# Binding a mixed polar and nonpolar face of a Photorhabdus DUF2513 protein

The site on this DUF2513 domain-containing protein from Photorhabdus sets aliphatic and aromatic side chains among acids and bases, spread over helices and loops. A binder has to cover the greasy patches without burying a charge that has no partner. The candidate here is a 63-residue minibinder with a helix and a β-sheet.

Target sequence: MDNYPRELQRELLELLADPEYDGFDVYEYRNFIDKFSSENILIANLEYLIGHGLITGRVSKKLVNPNSIKITSKGIDFLSDDGGLGAILNVTVVKFHDDTIEKIAQFIESSALPKQDKESFLKQLRTLPADGIKHLMTKLIDLGLAQGPAAFQLISSVIQS

Starting binder: SRPYREFVERILERLRRHSDSPIEVLARYSDDDGTLILIVRFERLIIVFTRIDGIIDVYIVPQ

Here is the predicted structure of the unmutated complex.
């Protein structure tokens, strides 16, 4: 079970970024408990987003003030960058140029992945069709999300080529 | 008191707007400084509503 689901974290950020939204309330809190599968997981994700400066708020395992939960300018900028990545990856690609394959290979080699995983991904890269390579790229983004901007820049460069 | 009654009525109206779940009042508090507190159990949450200096706040006590 994924305790830090990126999709749900984005849903939280999008809700908080809506200028017509009245603020995070008890109903949103209860609904997100259900979405995250438990209150402890929801709190952990709120604390995670606070720790990265994407939201602010008074959140702990002792007390939650849902009205205090606000998105930051960094959180709004994150939505713009990640939203751009999603649009880029939805482009249909029949075949990647050889130069593009080499750029992806360099990204894998420069990553913080264990050597064994790098070798496995590089082998897959050389054998997969374009749709498989897009799936591999999505997986690499998930694994390197903490490195976000570098992965986004690489993938944007690849798609533009 | 009348300020406390209005405080409680507005909170109950707000909670019932979206749900028919029972609202169990756990504690009530008011003082001469104008502090109003209502603690309820609602949809398996313990929720604390406060009104201090005219400002209404909401807190959830995680289980």

Every structure and change in binding described here comes from a computer model's assessment of the interface, and none is measured. Mutations are always in the binder, and each variant is compared with the template, the best design up to that point.

## V61→I

With V61→I, predicted affinity falls. V61, on binder strand 4, only grazes target K62 and L63, and the variant cannot be placed reliably on the target. So little contact does not explain why an extra methylene should matter. Valine stays.

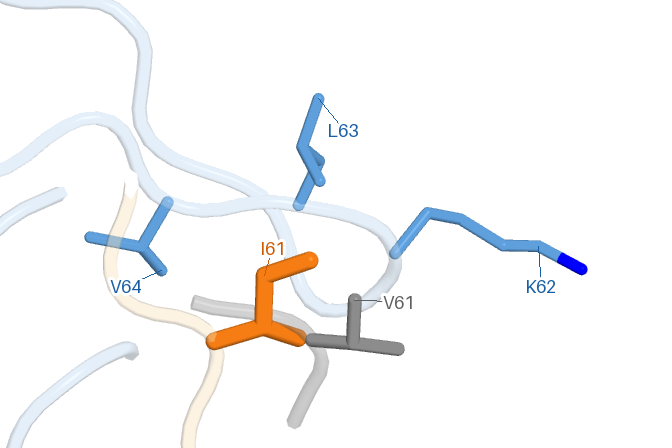
V61→I overlaid on the template's pose near target K62, L63 and V64, with the old side chain gray, the new one orange and target residues blue. The close-ups each come from a single predicted structure, whose polar contacts are dashed; some don't hold up in repeat predictions, and the text doesn't count them.

## P62→F

The P62→F variant scores below the template. Binder P62 follows strand 4 and nestles against target E39, I43 and the stretch from K61 to V64. With phenylalanine, the model finds no convincing arrangement. A compact ring that restrains the backbone probably suits this spot better than a large aromatic group, and proline is kept.

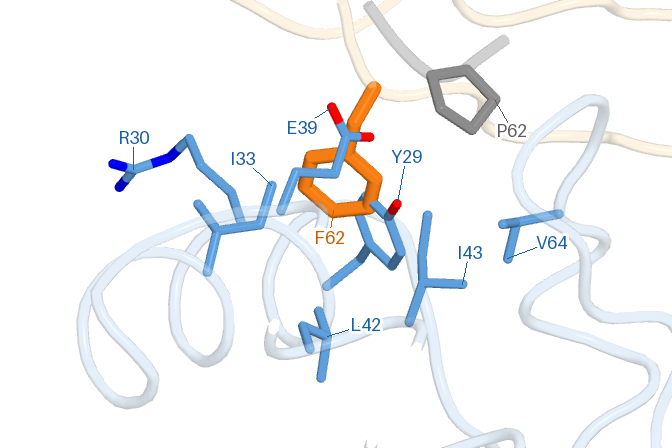
P62→F overlaid on the template's pose, with target Y29, E39, I43 and V64 among its neighbors.

## L15→F, Y59→L, I60→Q

Together, L15→F, Y59→L and I60→Q are computed to be unfavorable. In the template, the backbone of helix residue L15 hydrogen-bonds to target Y27, and Y59 lies against target L63 and N65. I60 touches target Y29 and P66 while pairing backbone to backbone with V64. The variant's docking is uncertain. A polar amide may be a poor substitute at position 60, but the mutations cannot be judged separately, and none is retained.

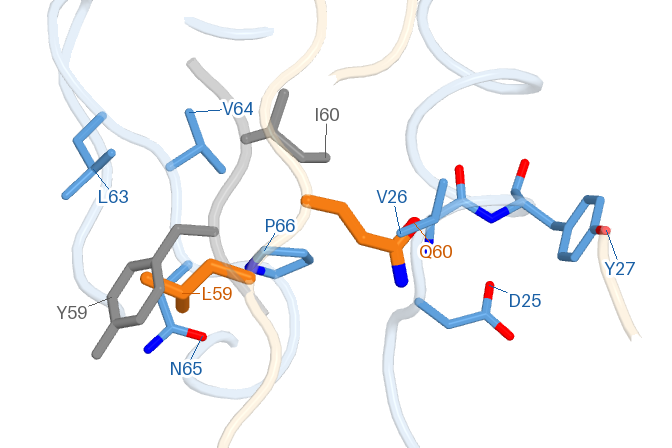
Y59→L and I60→Q overlaid on the template's pose, near target V26 and L63 to P66.

## P3→E

P3→E raises predicted affinity sharply. Position 3 sits at the start of the binder's helix, and neither residue makes lasting contact with the target, so the contacts do not account for the gain. Glutamate is generally well suited to a helix's amino end, and an indirect effect through the binder's fold is possible. This variant becomes the template.

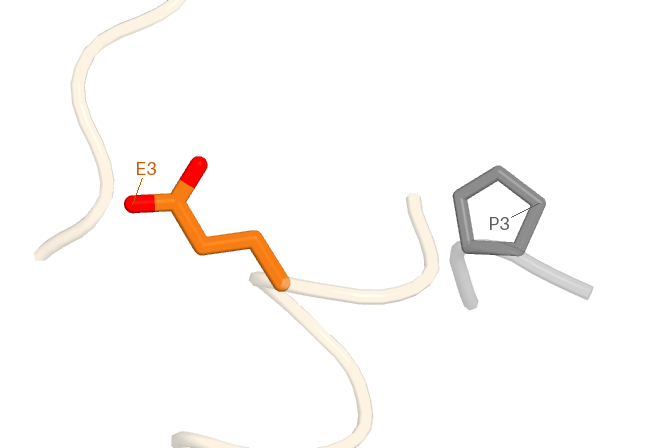
P3→E, with the earlier binder overlaid on the variant's pose and no target residue close enough to draw.

## I11→N, D57→E, Y59→F

The variant with I11→N, D57→E and Y59→F scores above the template. On strand 4, D57 hydrogen-bonds to target N65. Glutamate keeps that bond and adds a salt bridge to target R58, presumably because it reaches one carbon farther. F59 lies against target L63 and N65 as tyrosine does, so the hydroxyl looks dispensable. In the helix, N11 still touches target V26, although binder I47 no longer does. The salt bridge is an attractive explanation, but it is not tested alone. All three mutations carry forward.

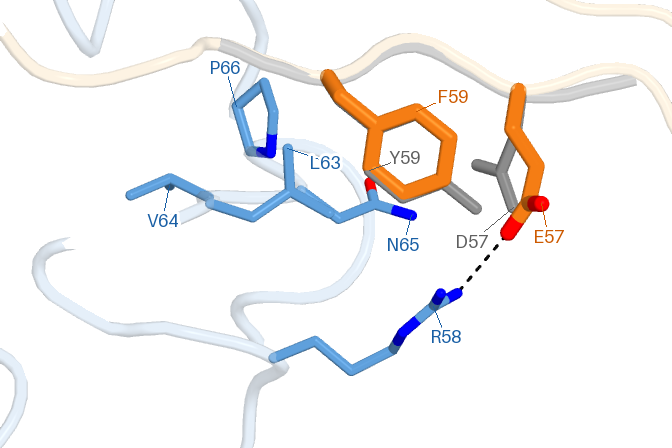
Y59→F and D57→E beside target R58 and L63 to P66.

## V8→A, R14→K, D53→G

Combining V8→A, R14→K and D53→G makes predicted affinity fall steeply. Binder R14 forms salt bridges with target D25 and E28 and rests on Y27, whereas K14 here makes only a backbone hydrogen bond to Y27. Binder N11 and L15 also lose their packing on the target, although L15 gains a backbone hydrogen bond and F42 and I47 gain contacts.

Helix position 8 and loop position 53 have no persistent target contact before or after. They could still affect how the helix is presented, so the loss cannot be pinned on lysine. The template is unchanged.

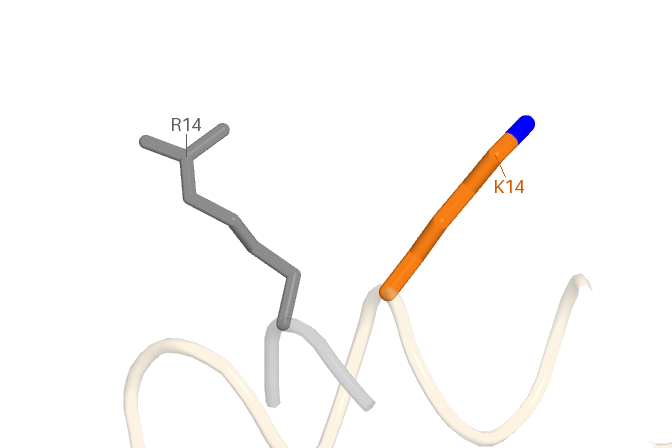
R14→K, with the earlier binder overlaid on the variant's pose and no target residue within drawing range.

## F7→M, L45→M, V58→F

F7→M, L45→M and V58→F are computed to be strongly unfavorable as a set. On strand 4, V58 touches target V26, and the larger F58 spreads onto D25, P66 and N67 as well. On strand 3, M45 keeps target R30 but trades Y29 for I33, while helix position 7 loses its faint touch on N67.

Binder N11 and I47 gain contacts with target V26, but I60 leaves it, and Q63 loses its hydrogen bond to target E39. The added bulk may displace the end of strand 4. The set is dropped.

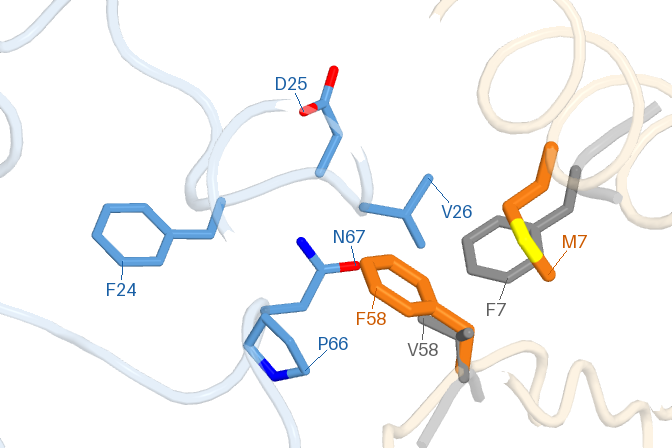
V58→F and F7→M near target F24, D25, V26, P66 and N67.

## E13→D

After E13→D, predicted affinity is essentially unchanged. Neither acid engages the target from this helix position, and the charge is conserved, which fits the neutral result. The template keeps glutamate.

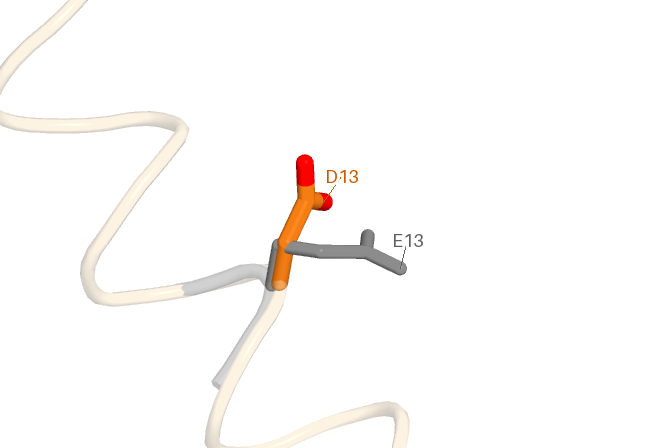
E13→D, with no target residue near enough to show.

## E57→R

E57→R scores far below the template. Binder E57 pairs with target R58 and hydrogen-bonds to N65, and the arginine variant has no dependable binding mode. Reversing the charge would replace attraction to R58 with repulsion. Because this mutation stands alone, it is direct evidence that the model prefers glutamate here, and E57 stays.

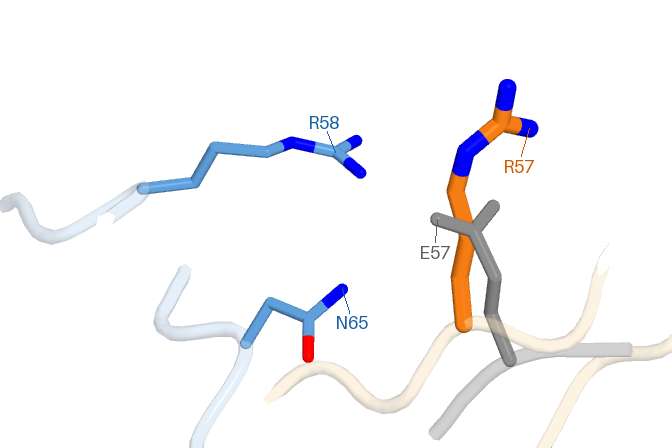
E57→R overlaid on the template's pose beside target R58 and N65.

## V61→I

Made on the present template, V61→I leaves predicted affinity about level. Isoleucine brushes target K62 and L63 just as valine does. The earlier penalty therefore seems to depend on the surrounding sequence, and it does not amount to a rule against isoleucine. With nothing gained, valine remains.

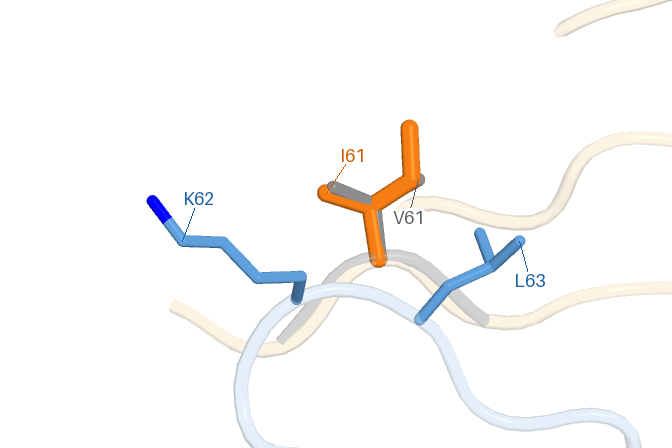
V61→I next to target K62 and L63.

## R14→K, D33→R, I39→T

Predicted affinity rises with R14→K, D33→R and I39→T. Binder K14 gives up arginine's salt bridge to target E28, but keeps the one to D25 and lies against D25 and Y27. Lysine can offer its methylenes to the aromatic ring and its charge to the acid. Binder I47 returns to target V26 as N11 leaves it.

Loop position 33 and strand 2 position 39 stay clear of the target, and the contacts do not reveal which mutation helps. R14→K also appears in the much lower-scoring variant with V8→A and D53→G, so its companions evidently matter. All three mutations enter the template.

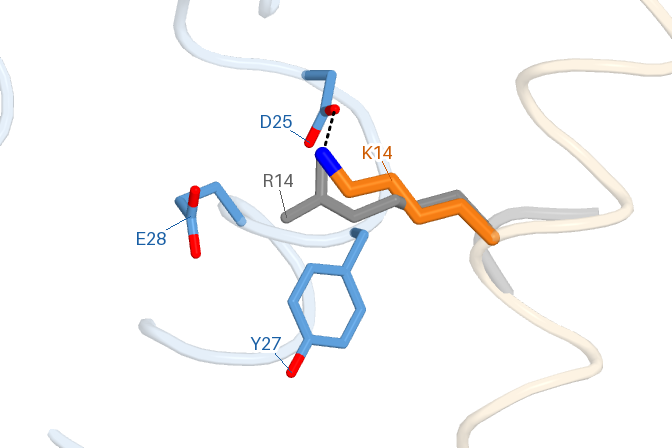
R14→K beside target D25, Y27 and E28.

## L15→V, H18→M, I60→A

With L15→V, H18→M and I60→A, the design scores well below the template. Binder L15 covers target V26 and Y27, H18 leans on Y27, and I60 fits among V26, Y29 and P66. The model cannot settle on a complex for the variant. Valine and alanine both remove nonpolar surface, which may loosen the helix and the strand together. None of the mutations is adopted.

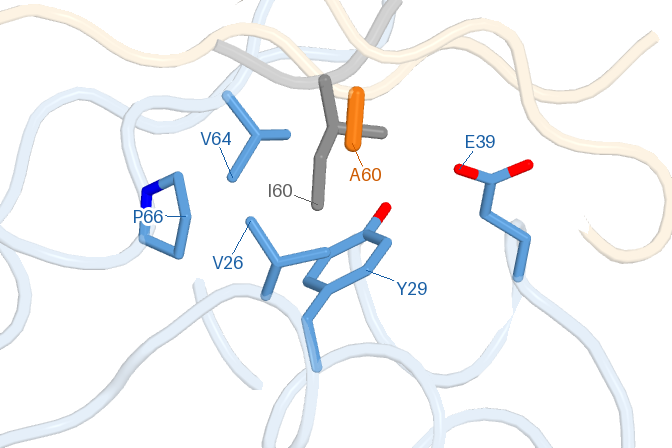
I60→A overlaid on the template's pose among target V26, Y29, E39, V64 and P66.

## F7→L, H18→F, I60→D

The combination F7→L, H18→F and I60→D is computed to be highly unfavorable. Binder F7 only skims target N67, and H18 meets Y27. The most drastic change is at position 60, where a carboxylate would face target V26, Y29 and P66 and probably be costly to strip of water. That remains an inference, since the variant yields no trustworthy structure of the complex. The template stands.

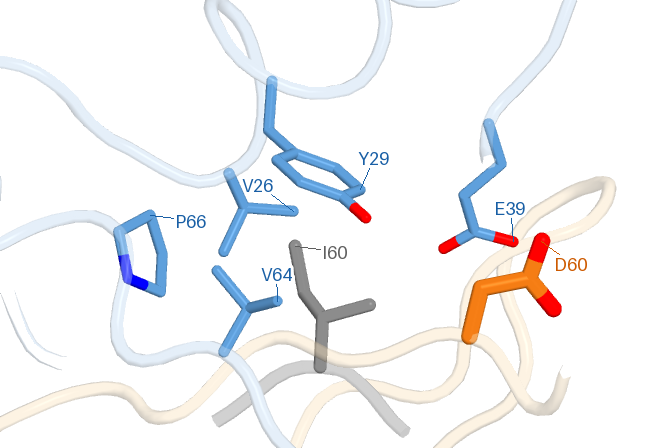
I60→D overlaid on the template's pose, with target V26, Y29, E39, V64 and P66.

## E57→R, V61→F, P62→I

Predicted affinity falls a long way with E57→R, V61→F and P62→I. The mutations remove the acid facing target R58, enlarge the residue beside K62 and L63, and replace the proline that sits against E39 and I43. No reliable placement emerges. E57→R does comparable harm alone, so little can be learned about the other two, and all are discarded.

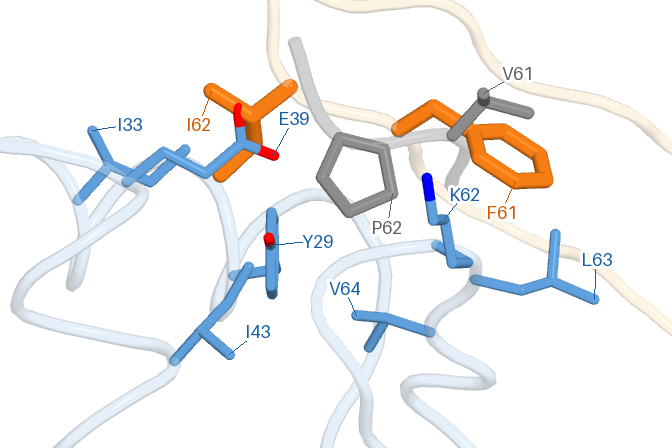
P62→I and V61→F overlaid on the template's pose, near target E39, I43 and K62 to V64.

## V61→I

On the template that now carries K14, V61→I scores about even. Both side chains make only glancing contact with target K62 and L63, so the extra carbon appears to find nothing useful to cover. Valine is retained.

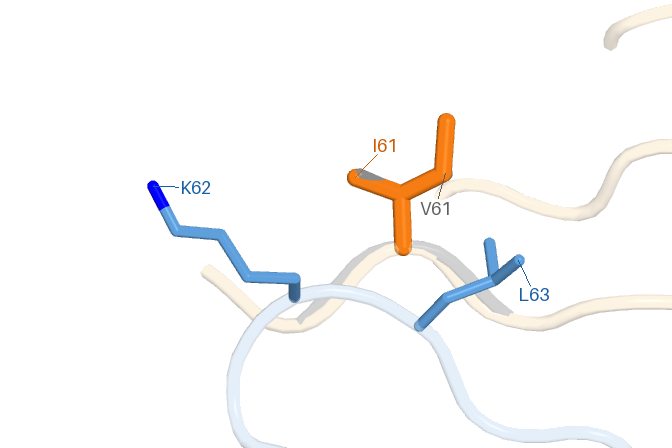
V61→I alongside target K62 and L63.

## R44→T, I60→T, Q63→S

R44→T, I60→T and Q63→S bring a large fall in predicted affinity. Binder loop residue 44 loses its salt bridge to target D34. T60 preserves the backbone pairing with target V64 and the contact with Y29, but no longer reaches V26 or P66. At the binder's end, the backbone hydrogen bond from position 63 to target E39 fades to a slight touch.

A new contact between binder L45 and target I33 does not compensate. Backbone pairing appears insufficient when the other interactions are thinned, and the template is kept.

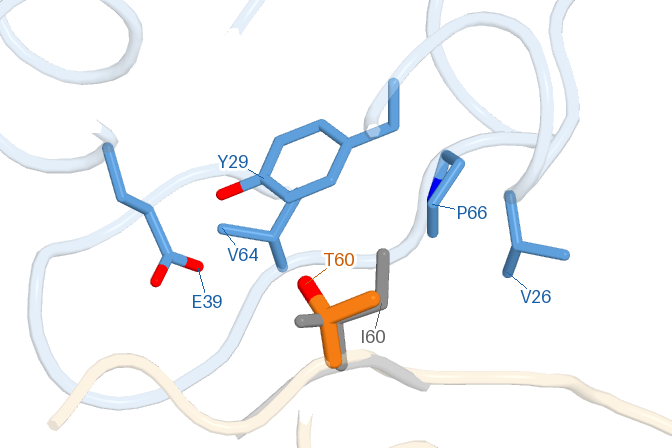
I60→T among target V26, Y29, E39, V64 and P66.

## H18→F, E57→D, Q63→L

The variant carrying H18→F, E57→D and Q63→L lands far below the template in predicted affinity. Binder H18 rests on target Y27, E57 engages R58 and N65, and the backbone of Q63 bonds to E39. The new contacts cannot be read because the docking is ambiguous. Aspartate may again fall short of R58, as it does earlier, though the other mutations could contribute. None is carried forward.

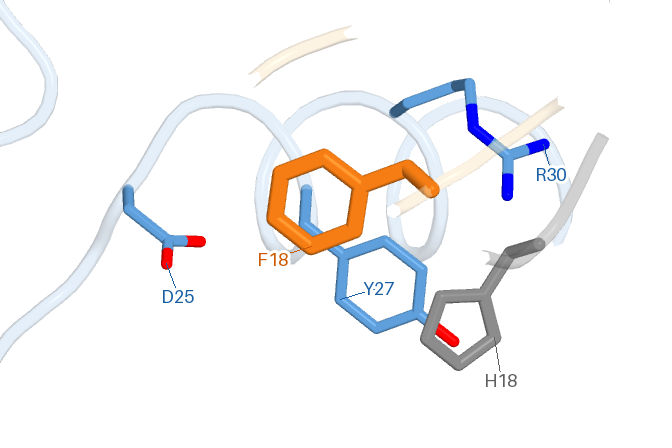
H18→F near target D25, Y27 and R30.

## K14→R, L15→I, F59→L

Taken together, K14→R, L15→I and F59→L are computed to be very unfavorable. R14 keeps the salt bridge to target D25 and adds a hydrogen bond to N67, but lacks lysine's packing on D25 and Y27. I15 loses leucine's hold on target V26 and Y27, and binder V58 also leaves V26. L59 still meets target L63 and N65.

Arginine is present at position 14 in earlier templates, which makes position 15 the likelier cause. Isoleucine branches nearer the backbone than leucine and may fit this helix contact less well. The template does not change.

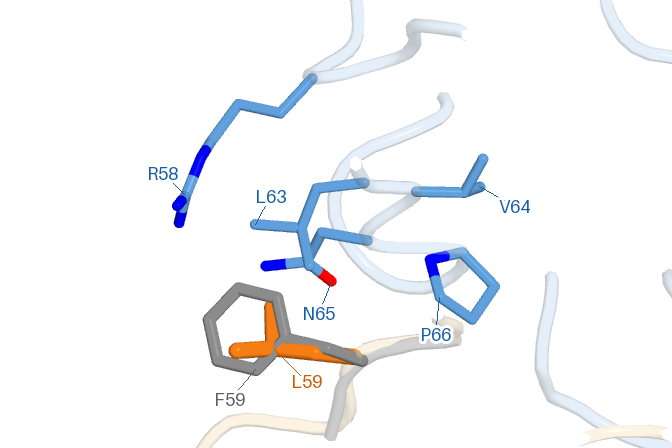
F59→L beside target R58 and L63 to P66.

## L15→M, E43→S, E57→F

L15→M, E43→S and E57→F lower predicted affinity greatly. Serine cannot replace the salt bridge from binder loop residue E43 to target R30, and phenylalanine cannot replace that from E57 to R58. Methionine also alters the side chain covering target V26 and Y27. The variant's position on the target is unresolved, plausibly because of the lost charge pairs, and it is set aside.

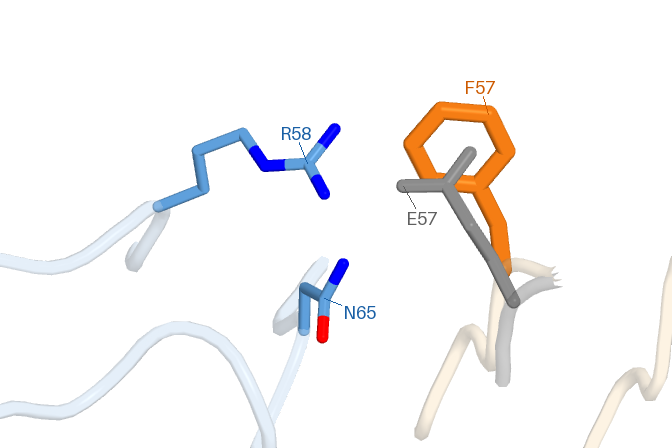
E57→F overlaid on the template's pose next to target R58 and N65.

## The resulting design

The best design carries P3→E, I11→N, R14→K, D33→R, I39→T, D57→E and Y59→F. It scores far above the starting binder, and its interface is predicted with confidence.

Final binder: SREYREFVERNLEKLRRHSDSPIEVLARYSDDRGTLILTVRFERLIIVFTRIDGIIEVFIVPQ

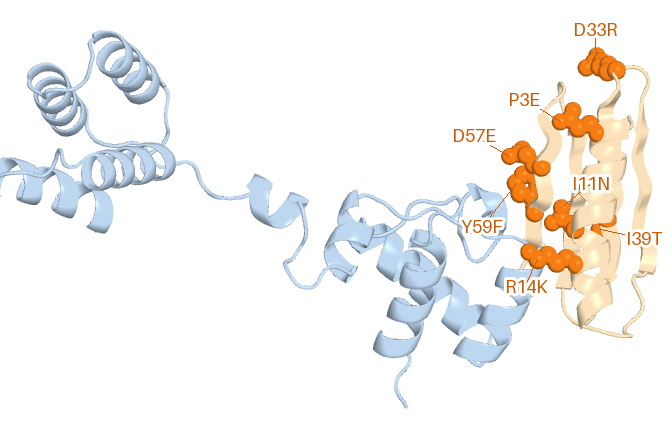
The final complex, with the target pale blue, the binder pale orange and side chains that differ from the start as orange spheres.

## What this target wants

The predictions favor a nonpolar center around target V26, Y27, Y29 and P66. Binder L15 and H18 cover part of it from the helix, and L45, I47, V58 and I60 cover the rest from the sheet. Leucine at 15 and isoleucine at 60 are worth preserving, since every variant that replaces either scores lower, though always alongside other mutations. Strand 4 pairs with the backbone of target V64, flanked by F59 on L63 and N65 and a compact P62 against E39 and I43.

Around this center, the model favors complementary charges: a base at binder 14 for target D25, E43 for R30, R44 for D34, and glutamate at 57, long enough to reach R58.

The clearest things to avoid, by these predictions, are arginine at 57 and phenylalanine at 62. Small or polar residues at 60, β-branching at 15 and extra bulk at 58 are suspect on the evidence of combined mutations. Enlarging V61 brings no computed benefit. Positions away from the target also deserve attention, because the one large predicted gain in a single step comes from P3→E, which makes no steady contact with it.